# Fitting a minibinder to dynein axonemal assembly factor 4

The surface covered here has two main parts: a patch of strands and loops, met by the binder's own short strands, and a long helix, met by the binder's two helices. It belongs to dynein axonemal assembly factor 4 from Euacanthomorphacea, and the sequence may represent a single domain.

Target: MPLLVTDYSWTQTETTVYIHVPLKGTAAGKVDVVSTDEYLKVHFPPYLFEAFLFEAVNDDRSSAKIREGEAVISLSKTTNNMWRHLMRDTDDKIKKMQVRERALLKYQEKLCSESRSKAEKQRAERKYALETMMKWLRKQAEARRAVNADVEELGDLKEEDRNPEWLKNKGE

Starting binder, 64 residues: SNDDNDYVYDFRRDRKVRAPDAGRPSLITRLVRALLRAIRRANRTGTGAAKARVFRIFARLMSQ

Backbone model:
């Protein structure tokens, strides 16, 4: 049975919503936040702040700062206007349940997508490093071959210098 | 400072990070950058020490 937070405050601009949630002395590490385009939850047991947002927000451009004493959430609006209310004006429990369920599914999809994207990035970075190393090693081998070929030519030239054509006339 | 113990929640990554660590690239990314720097130095100087550093960074990167 969570205790609902009612002593939050909020302000806004045409582009951004700022929400201040008092954390009741809870350590910042114990605060959990779920954010989607239509839903915000700040959970710090035994307290819960839950917001069914007035309009959709761009959660990719949103952020939160969590410190001892308060959480400050910045939500980026998708449509630049001034909201009349922070939350949707609805008393329908079924609709709230549907919004929450949809939000939690979007949140799970975001977690899976981020995990997959991170794994793909790490794999690509490892592949890039391997290719870069192989290219570097190939260039080292090519440079070594070129040096060895030059040494062999100089060696052949030195042997011709010991017996140059202009000395052949002395045998006569 | 109390700001050093603050957390920043990155909603794209869905992780809390302490404020000094926010935006810090991963170890693998840092090792790739170090590898490139080491290769450039090895190509510029040609020393055995510079080449050895390339191999050490690569080995560490592949062990991740």
């Amino acid at each position: 049975m969570p205790l609902l937070v009612t002593d939050y405050s909020w302000t806004q601009t045409e582009t951004t919503v700022y929400i201040h949630v008092p954390l009741k002395g809870t350590a910042a590490g114990k605060v959990d936040v779920v954010s989607t385009d239509e839903y915000l939850k700040v959970h710090f047991p035994p307290y819960l702040f839950e917001a069914f947002l007035f309009e959709a927000v761009n959660d990719d451009r949103s952020s939160a700062k969590i410190r001892e004493g308060e959480a400050v959430i910045s939500l980026s609006k998708t449509t630049n206007n001034m909201w009349r209310h922070l939350m949707r004006d609805t008393d329908d429990k079924i609709k709230k349940m549907q919004v929450r369920e949809r939000a939690l599914l979007k949140y799970q999809e975001k977690l899976c997508s981020e995990s997959r994207s991170k794994a793909e990035k790490q794999r690509a970075e490892r592949k890039y490093a391997l290719e870069t190393m192989m290219k570097w090693l190939r260039k080292q081998a090519e440079a070594r071959r070129a040096v060895n070929a030059d040494v062999e030519e100089l060696g052949d030239l030195k042997e011709e210098d010991r017996n140059p054509e202009w000395l052949k006339n002395k045998g006569e | 400072s109390n700001d050093d113990n603050d957390y920043v929640y990155d909603f794209r990554r869905d992780r809390k990070v302490r404020a000094p660590d926010a935006g810090r690239p991963s170890l693998i990314t840092r090792l790739v950058r170090a590898l490139l720097r080491a290769i450039r130095r090895a190509n510029r100087t040609g020393t055995g020490a510079a080449k050895a550093r390339v191999f050490r960074i690569f080995a560490r990167l592949m062990s991740q």

Every structure and every change in binding below is computed, not measured. Each candidate is made from, and compared with, the best binder so far, called the working design.

## The binder's loop, strands and second helix

Problem: The binder's Arg13, in a loop, only grazes target Glu114. With histidine in its place, can the candidate out-bind the working design?

Solution: No, it is predicted to tie. Histidine grazes the same glutamate, so little seems to rest on this contact.

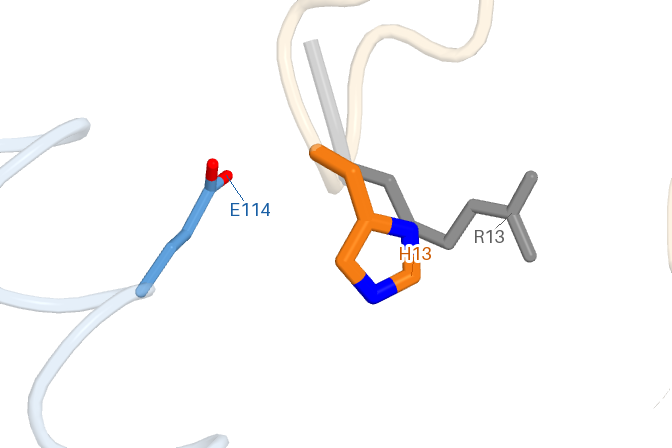
Histidine in place of binder Arg13 near target Glu114, with the old side chain gray, the new one orange and target residues blue. Each close-up shows one of several predicted models, with close polar atoms joined by dashes; the text goes by what most predictions agree on, which may be fewer bonds.

Problem: Threonine goes in place of Tyr9, and methionine in place of Phe55. Tyr9 lies against target Val33, Ala64 and Ile66, hydrogen-bonding to the backbone of the first two; Phe55 touches target Met133, Trp136 and Leu137. Does the pair strengthen, weaken or preserve binding?

Solution: Preserves it, by this estimate. The binder shifts, Thr9 has no steady partner, Met55 reaches only Met133, and binder Asp6 and Tyr7 lose packing. These losses leave the tie unexplained.

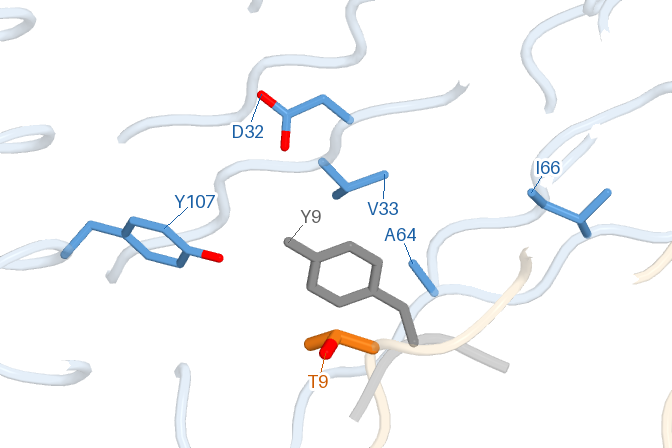
Threonine in place of binder Tyr9, with target Val33, Ala64 and Ile66.

Problem: Threonine goes in place of Val17, which has no steady target contact, and histidine in place of Phe55, on that same helical patch. Is this candidate at least as good as the working design?

Solution: Yes, it is expected to match it. Thr17 stays free, while His55 keeps target Met133 and Trp136 but loses Leu137. The backbone of binder Phe11 gains a hydrogen bond to target Lys110. Position 55 apparently tolerates a smaller, more polar ring.

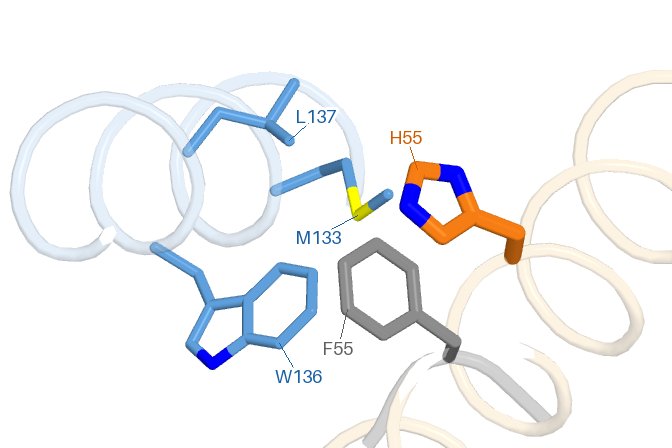
Histidine in place of binder Phe55, with target Met133, Trp136 and Leu137.

Problem: Lys51 rests on target Trp136 and hydrogen-bonds to Gln140, while Leu61 touches target Arg126 and Ala129. Would aspartate in place of Lys51 and tyrosine in place of Leu61 hurt the binder's grip?

Solution: Yes, predicted binding is far weaker. The binder cannot be placed with confidence, so its contacts are unknown. Aspartate may lack lysine's reach, or tyrosine may crowd the helix; the two effects cannot be separated.

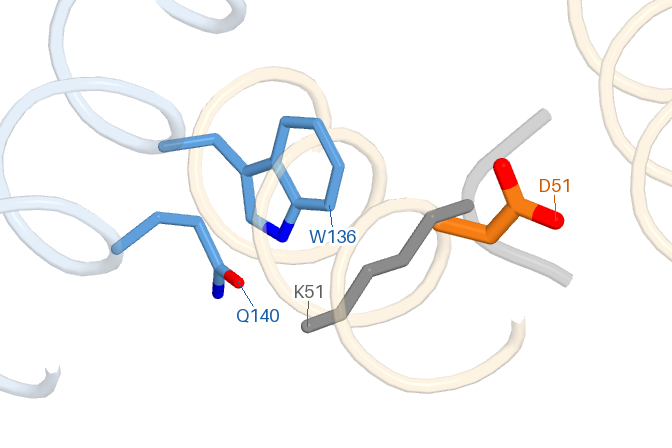
Aspartate in place of binder Lys51 near target Trp136 and Gln140, with the candidate laid onto the earlier design's pose.

Problem: Asp6 touches target Arg67, and Val54 sits against target Met133 and Trp136. Does glutamate in place of Asp6, with isoleucine in place of Val54, weaken the interaction?

Solution: No, the modelled interaction is essentially unaffected. Glu6 adds a salt bridge to Arg67, and Ile54 keeps both partners. Each replacement adds one carbon without changing the chemistry, which may explain the tie.

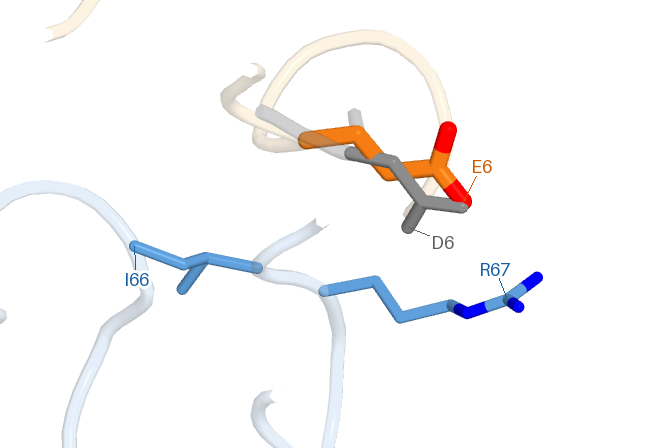
Glutamate in place of binder Asp6, with target Ile66 and Arg67.

## The first helix and first strand

Problem: The binder's Leu35 rests on target Ala129. Can a candidate with histidine in its place out-bind the working design?

Solution: No, the prediction is a tie. His35 touches target Met133 instead, and binder Lys16 and Val32 pick up target Gly29 and Glu125, respectively. The exchange seems to be an even one.

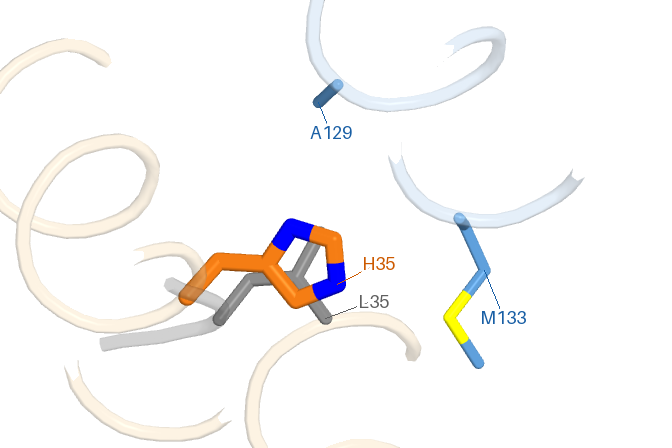
Histidine in place of binder Leu35, with target Ala129 and Met133.

Problem: Threonine goes in place of Tyr9, beside target Val33, Ala64 and Ile66, and tryptophan in place of Phe11, which covers target Val33, Ser35 and Ser62 through Ala64. Is binding strengthened, weakened or preserved?

Solution: Preserved, by this estimate. The binder shifts, neither new residue finds a steady contact, and binder Asp6 and Tyr7 again lose packing. The contacts do not account for the tie.

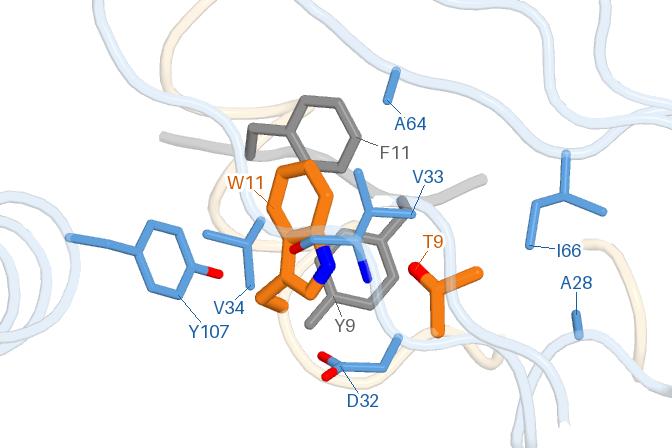
Tryptophan in place of binder Phe11 and threonine in place of Tyr9 near target Val33, Ala64 and Ile66, with the old binder laid onto the new pose.

Problem: Isoleucine goes in place of Tyr9, whose contacts with target Val33, Ala64 and Ile66 combine packing and hydrogen bonds. Does this candidate at least equal the working design?

Solution: Yes, it is predicted to surpass it, and becomes the working design. Ile9 gives up the hydrogen bond to Val33 but still touches Val33 and Ala64 and pairs with Ala64's backbone. Binder Phe11 gains contact with target Asp59 and backbone hydrogen bonds to Ser62 and Lys110. Isoleucine favors strands and probably suits this nonpolar patch, letting the loop settle; the smaller, polar threonine never holds on here.

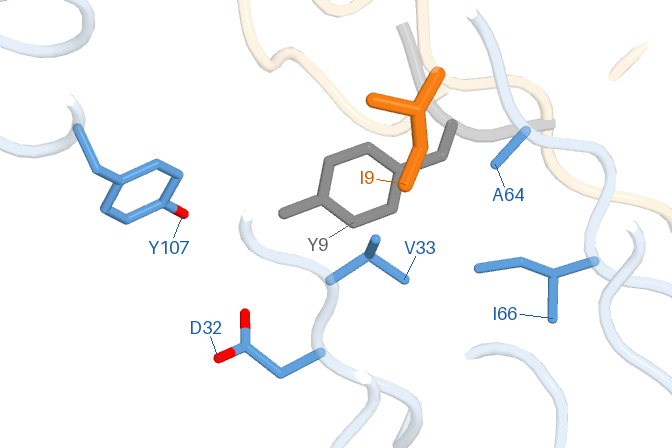
Isoleucine in place of binder Tyr9, with target Val33, Ala64 and Ile66.

Problem: Asp6 touches target Arg67, and Arg13 now rests on target Glu114. Would glutamate in place of Asp6 and histidine in place of Arg13 loosen the grip?

Solution: No, computed binding holds steady. Both keep their partners, though binder Lys51 loses its hydrogen bond to target Gln140. These loop positions appear forgiving.

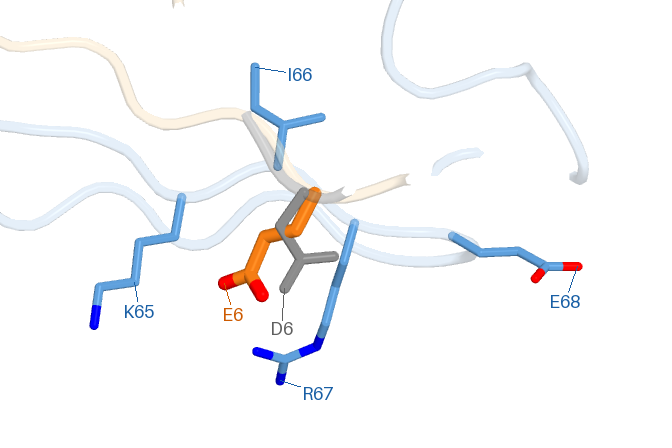
Glutamate in place of binder Asp6, with target Lys65, Ile66, Arg67 and Glu68.

## The second strand and the helical face

Problem: Lys16 hydrogen-bonds to the backbone of target Ala28, Gly29 and Val31, while Leu36 touches target Tyr128. Does leucine in place of Lys16, with tryptophan in place of Leu36, weaken the interaction?

Solution: Yes, it weakens the predicted interaction. Leu16 touches target Ala28 and Ile66 but makes no hydrogen bonds, and binder Tyr7 and Phe11 lose contacts. Trp36 keeps Tyr128, hydrogen-bonds to it and reaches target Thr132. Losing the lysine's amine is a plausible cause, though tryptophan may contribute.

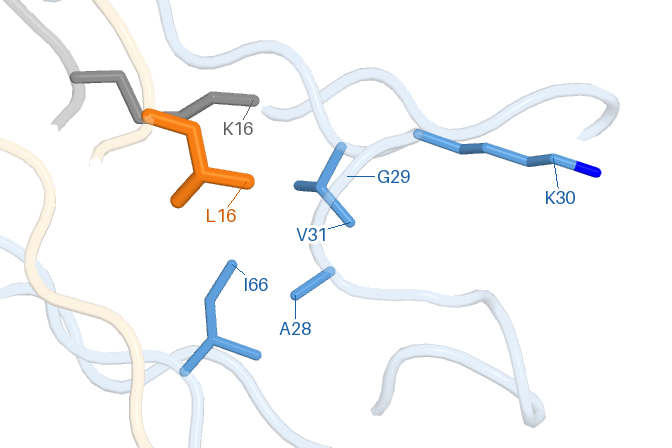
Leucine in place of binder Lys16, with target Ala28, Gly29, Val31 and Ile66.

Problem: Val32 touches target Tyr128, and Val54 touches target Met133 and Trp136. With isoleucine in place of Val32 and threonine in place of Val54, can the candidate out-bind the working design?

Solution: No, it is predicted to fall far short. Ile32 meets target Glu125 instead of Tyr128, and Thr54 keeps its neighbors. Binder Asp14 loses packing on target Lys110, as does Leu61 on target Arg126. A hydroxyl may be costly in the nonpolar spot that accepted isoleucine at 54, or extra bulk at 32 may disturb the fit.

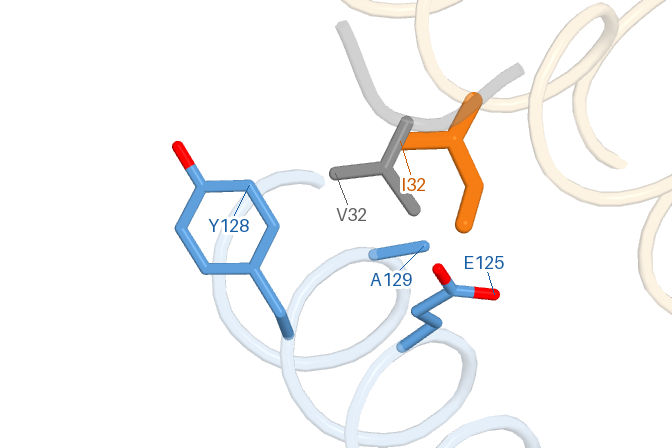
Isoleucine in place of binder Val32, with target Glu125, Tyr128 and Ala129.

Problem: The binder's Asn43 hydrogen-bonds to target Trp136. Does aspartate in its place strengthen, weaken or preserve binding?

Solution: Preserves it, by this estimate. Asp43 keeps the bond and adds a salt bridge to target Lys139. Charged groups give up water to pair, which may cancel the benefit.

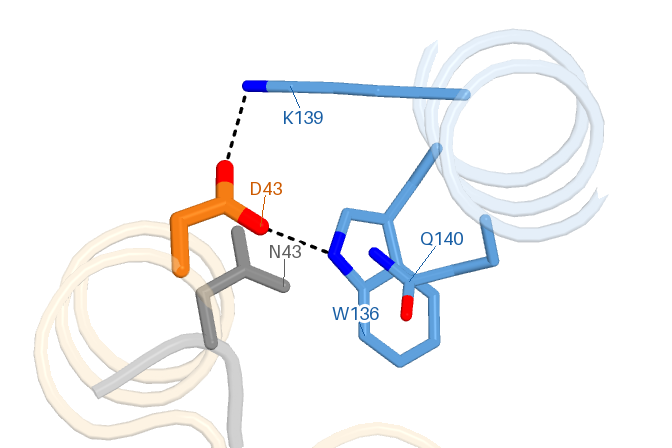
Aspartate in place of binder Asn43, with target Trp136, Lys139 and Gln140.

Problem: Isoleucine goes in place of Lys16, which bonds to the target backbone around Gly29, and serine in place of Lys51, which meets target Trp136 and Gln140. Is this candidate at least as good as the working design?

Solution: No, its predicted binding falls short. Ile16 abandons those bonds and touches target Glu114, while Ser51 keeps only Trp136. Binder Asp14 loses target Tyr107 and Lys110, though Asp6 gains a salt bridge to target Arg67. The lost lysine hydrogen bonds may matter, but neither replacement is tested alone.

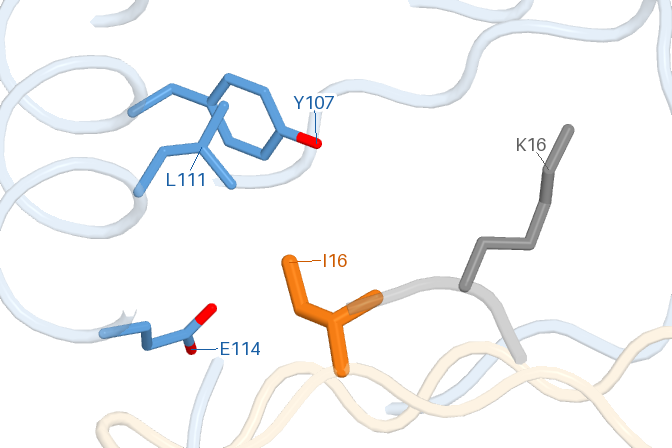
Isoleucine in place of binder Lys16 near target Tyr107, Leu111 and Glu114, with the old binder laid onto the new pose.

Problem: Asp14 touches target Tyr107 and forms a salt bridge with Lys110, while Asn43 bonds to target Trp136. Would leucine in place of Asp14 and aspartate in place of Asn43 hurt the grip?

Solution: No, they are predicted to improve it, and both enter the working design. Leu14 gives up the salt bridge but lies against target Tyr107, Lys110 and Leu111. Asp43 again bonds to target Trp136 and Lys139, while binder Phe11 loses target Asp59. Since Asp43 alone ties, leucine probably supplies the gain by covering a ring, a leucine and lysine's nonpolar stem.

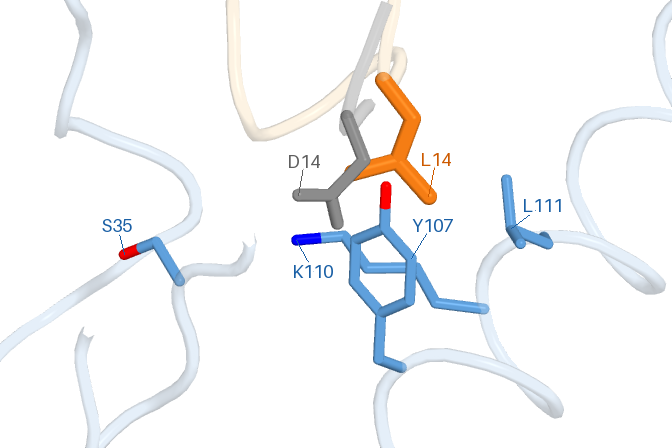
Leucine in place of binder Asp14, with target Tyr107, Lys110 and Leu111.

## The strand edge and loop

Problem: The binder's Tyr7 lies on target Ala28 and Gly29 and pairs with the backbone of Ile66. Does tryptophan in its place weaken the interaction?

Solution: No, the predicted interaction is essentially unchanged. Trp7 keeps the same contacts, suggesting either ring covers this spot adequately.

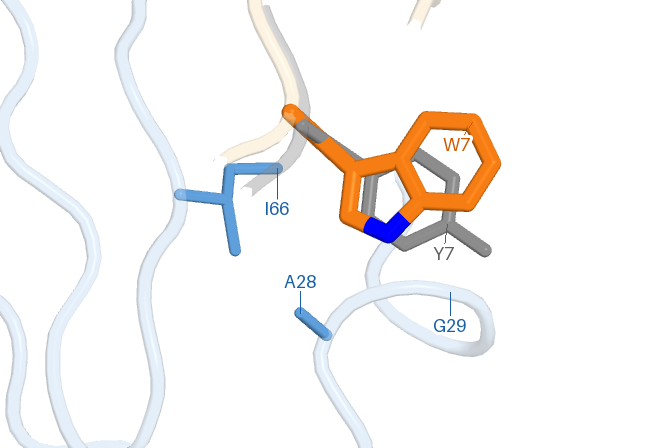
Tryptophan in place of binder Tyr7, with target Ala28, Gly29 and Ile66.

Problem: The binder's Arg13 now forms a salt bridge with target Glu114. Can a candidate with histidine in its place out-bind the working design?

Solution: No, the computed result is a tie. His13 touches Glu114 without the bridge, and binder Lys16 loses packing on target Gly29. The charge pair seems dispensable.

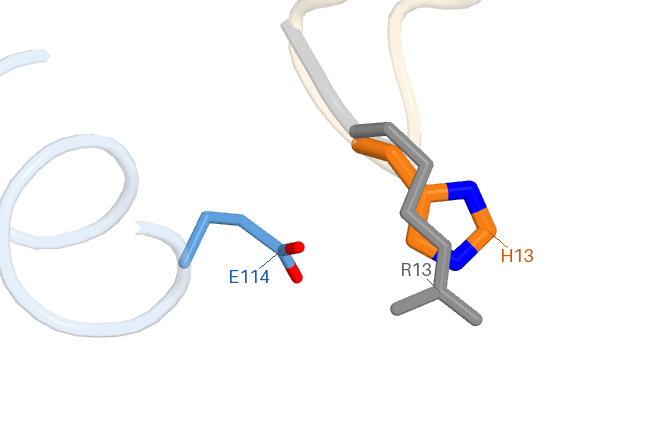
Histidine in place of binder Arg13, beside target Glu114.

## The whole interface

The best design carries isoleucine in place of Tyr9, leucine in place of Asp14 and aspartate in place of Asn43. It is predicted to bind far better than the start, with a confidently modelled interface.

Final binder: SNDDNDYVIDFRRLRKVRAPDAGRPSLITRLVRALLRAIRRADRTGTGAAKARVFRIFARLMSQ

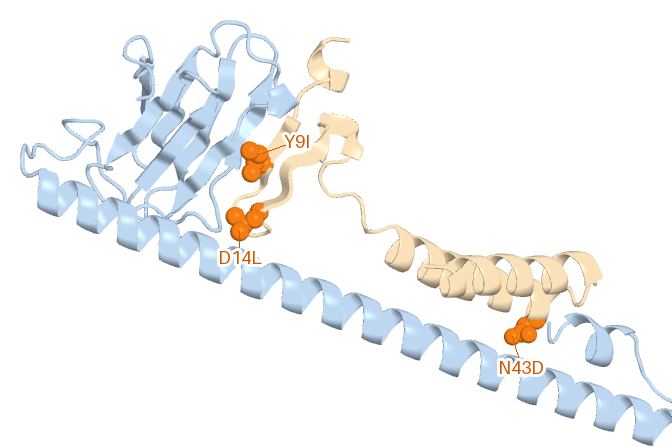
The final complex, with the target pale blue, the binder pale orange and side chains that differ from the start as orange spheres.

On the strand side, the predictions favor compact nonpolar side chains: isoleucine at binder position 9 against target Val33, Ala64 and Ile66, and leucine at 14 against target Tyr107, Lys110 and Leu111. Around them, the model keeps an aromatic ring at 7, Phe11 in the loop, and Lys16 bonding to the target backbone.

Along the target helix, from Gln122 to Gln140, the predictions favor keeping a largely nonpolar binder face, including Val32, Leu36, Val54, Phe58 and Leu61, with Lys51 reaching target Gln140. Binder positions 6, 13, 35, 43 and 55 tolerate the alternatives tried, and added salt bridges bring no clear predicted gain.

The replacements to avoid, on these predictions, are nonpolar residues at 16, short polar ones at 51, threonine at 54, and extra bulk at 32, 36 or 61. Each appears only in a pair, so the blame remains shared.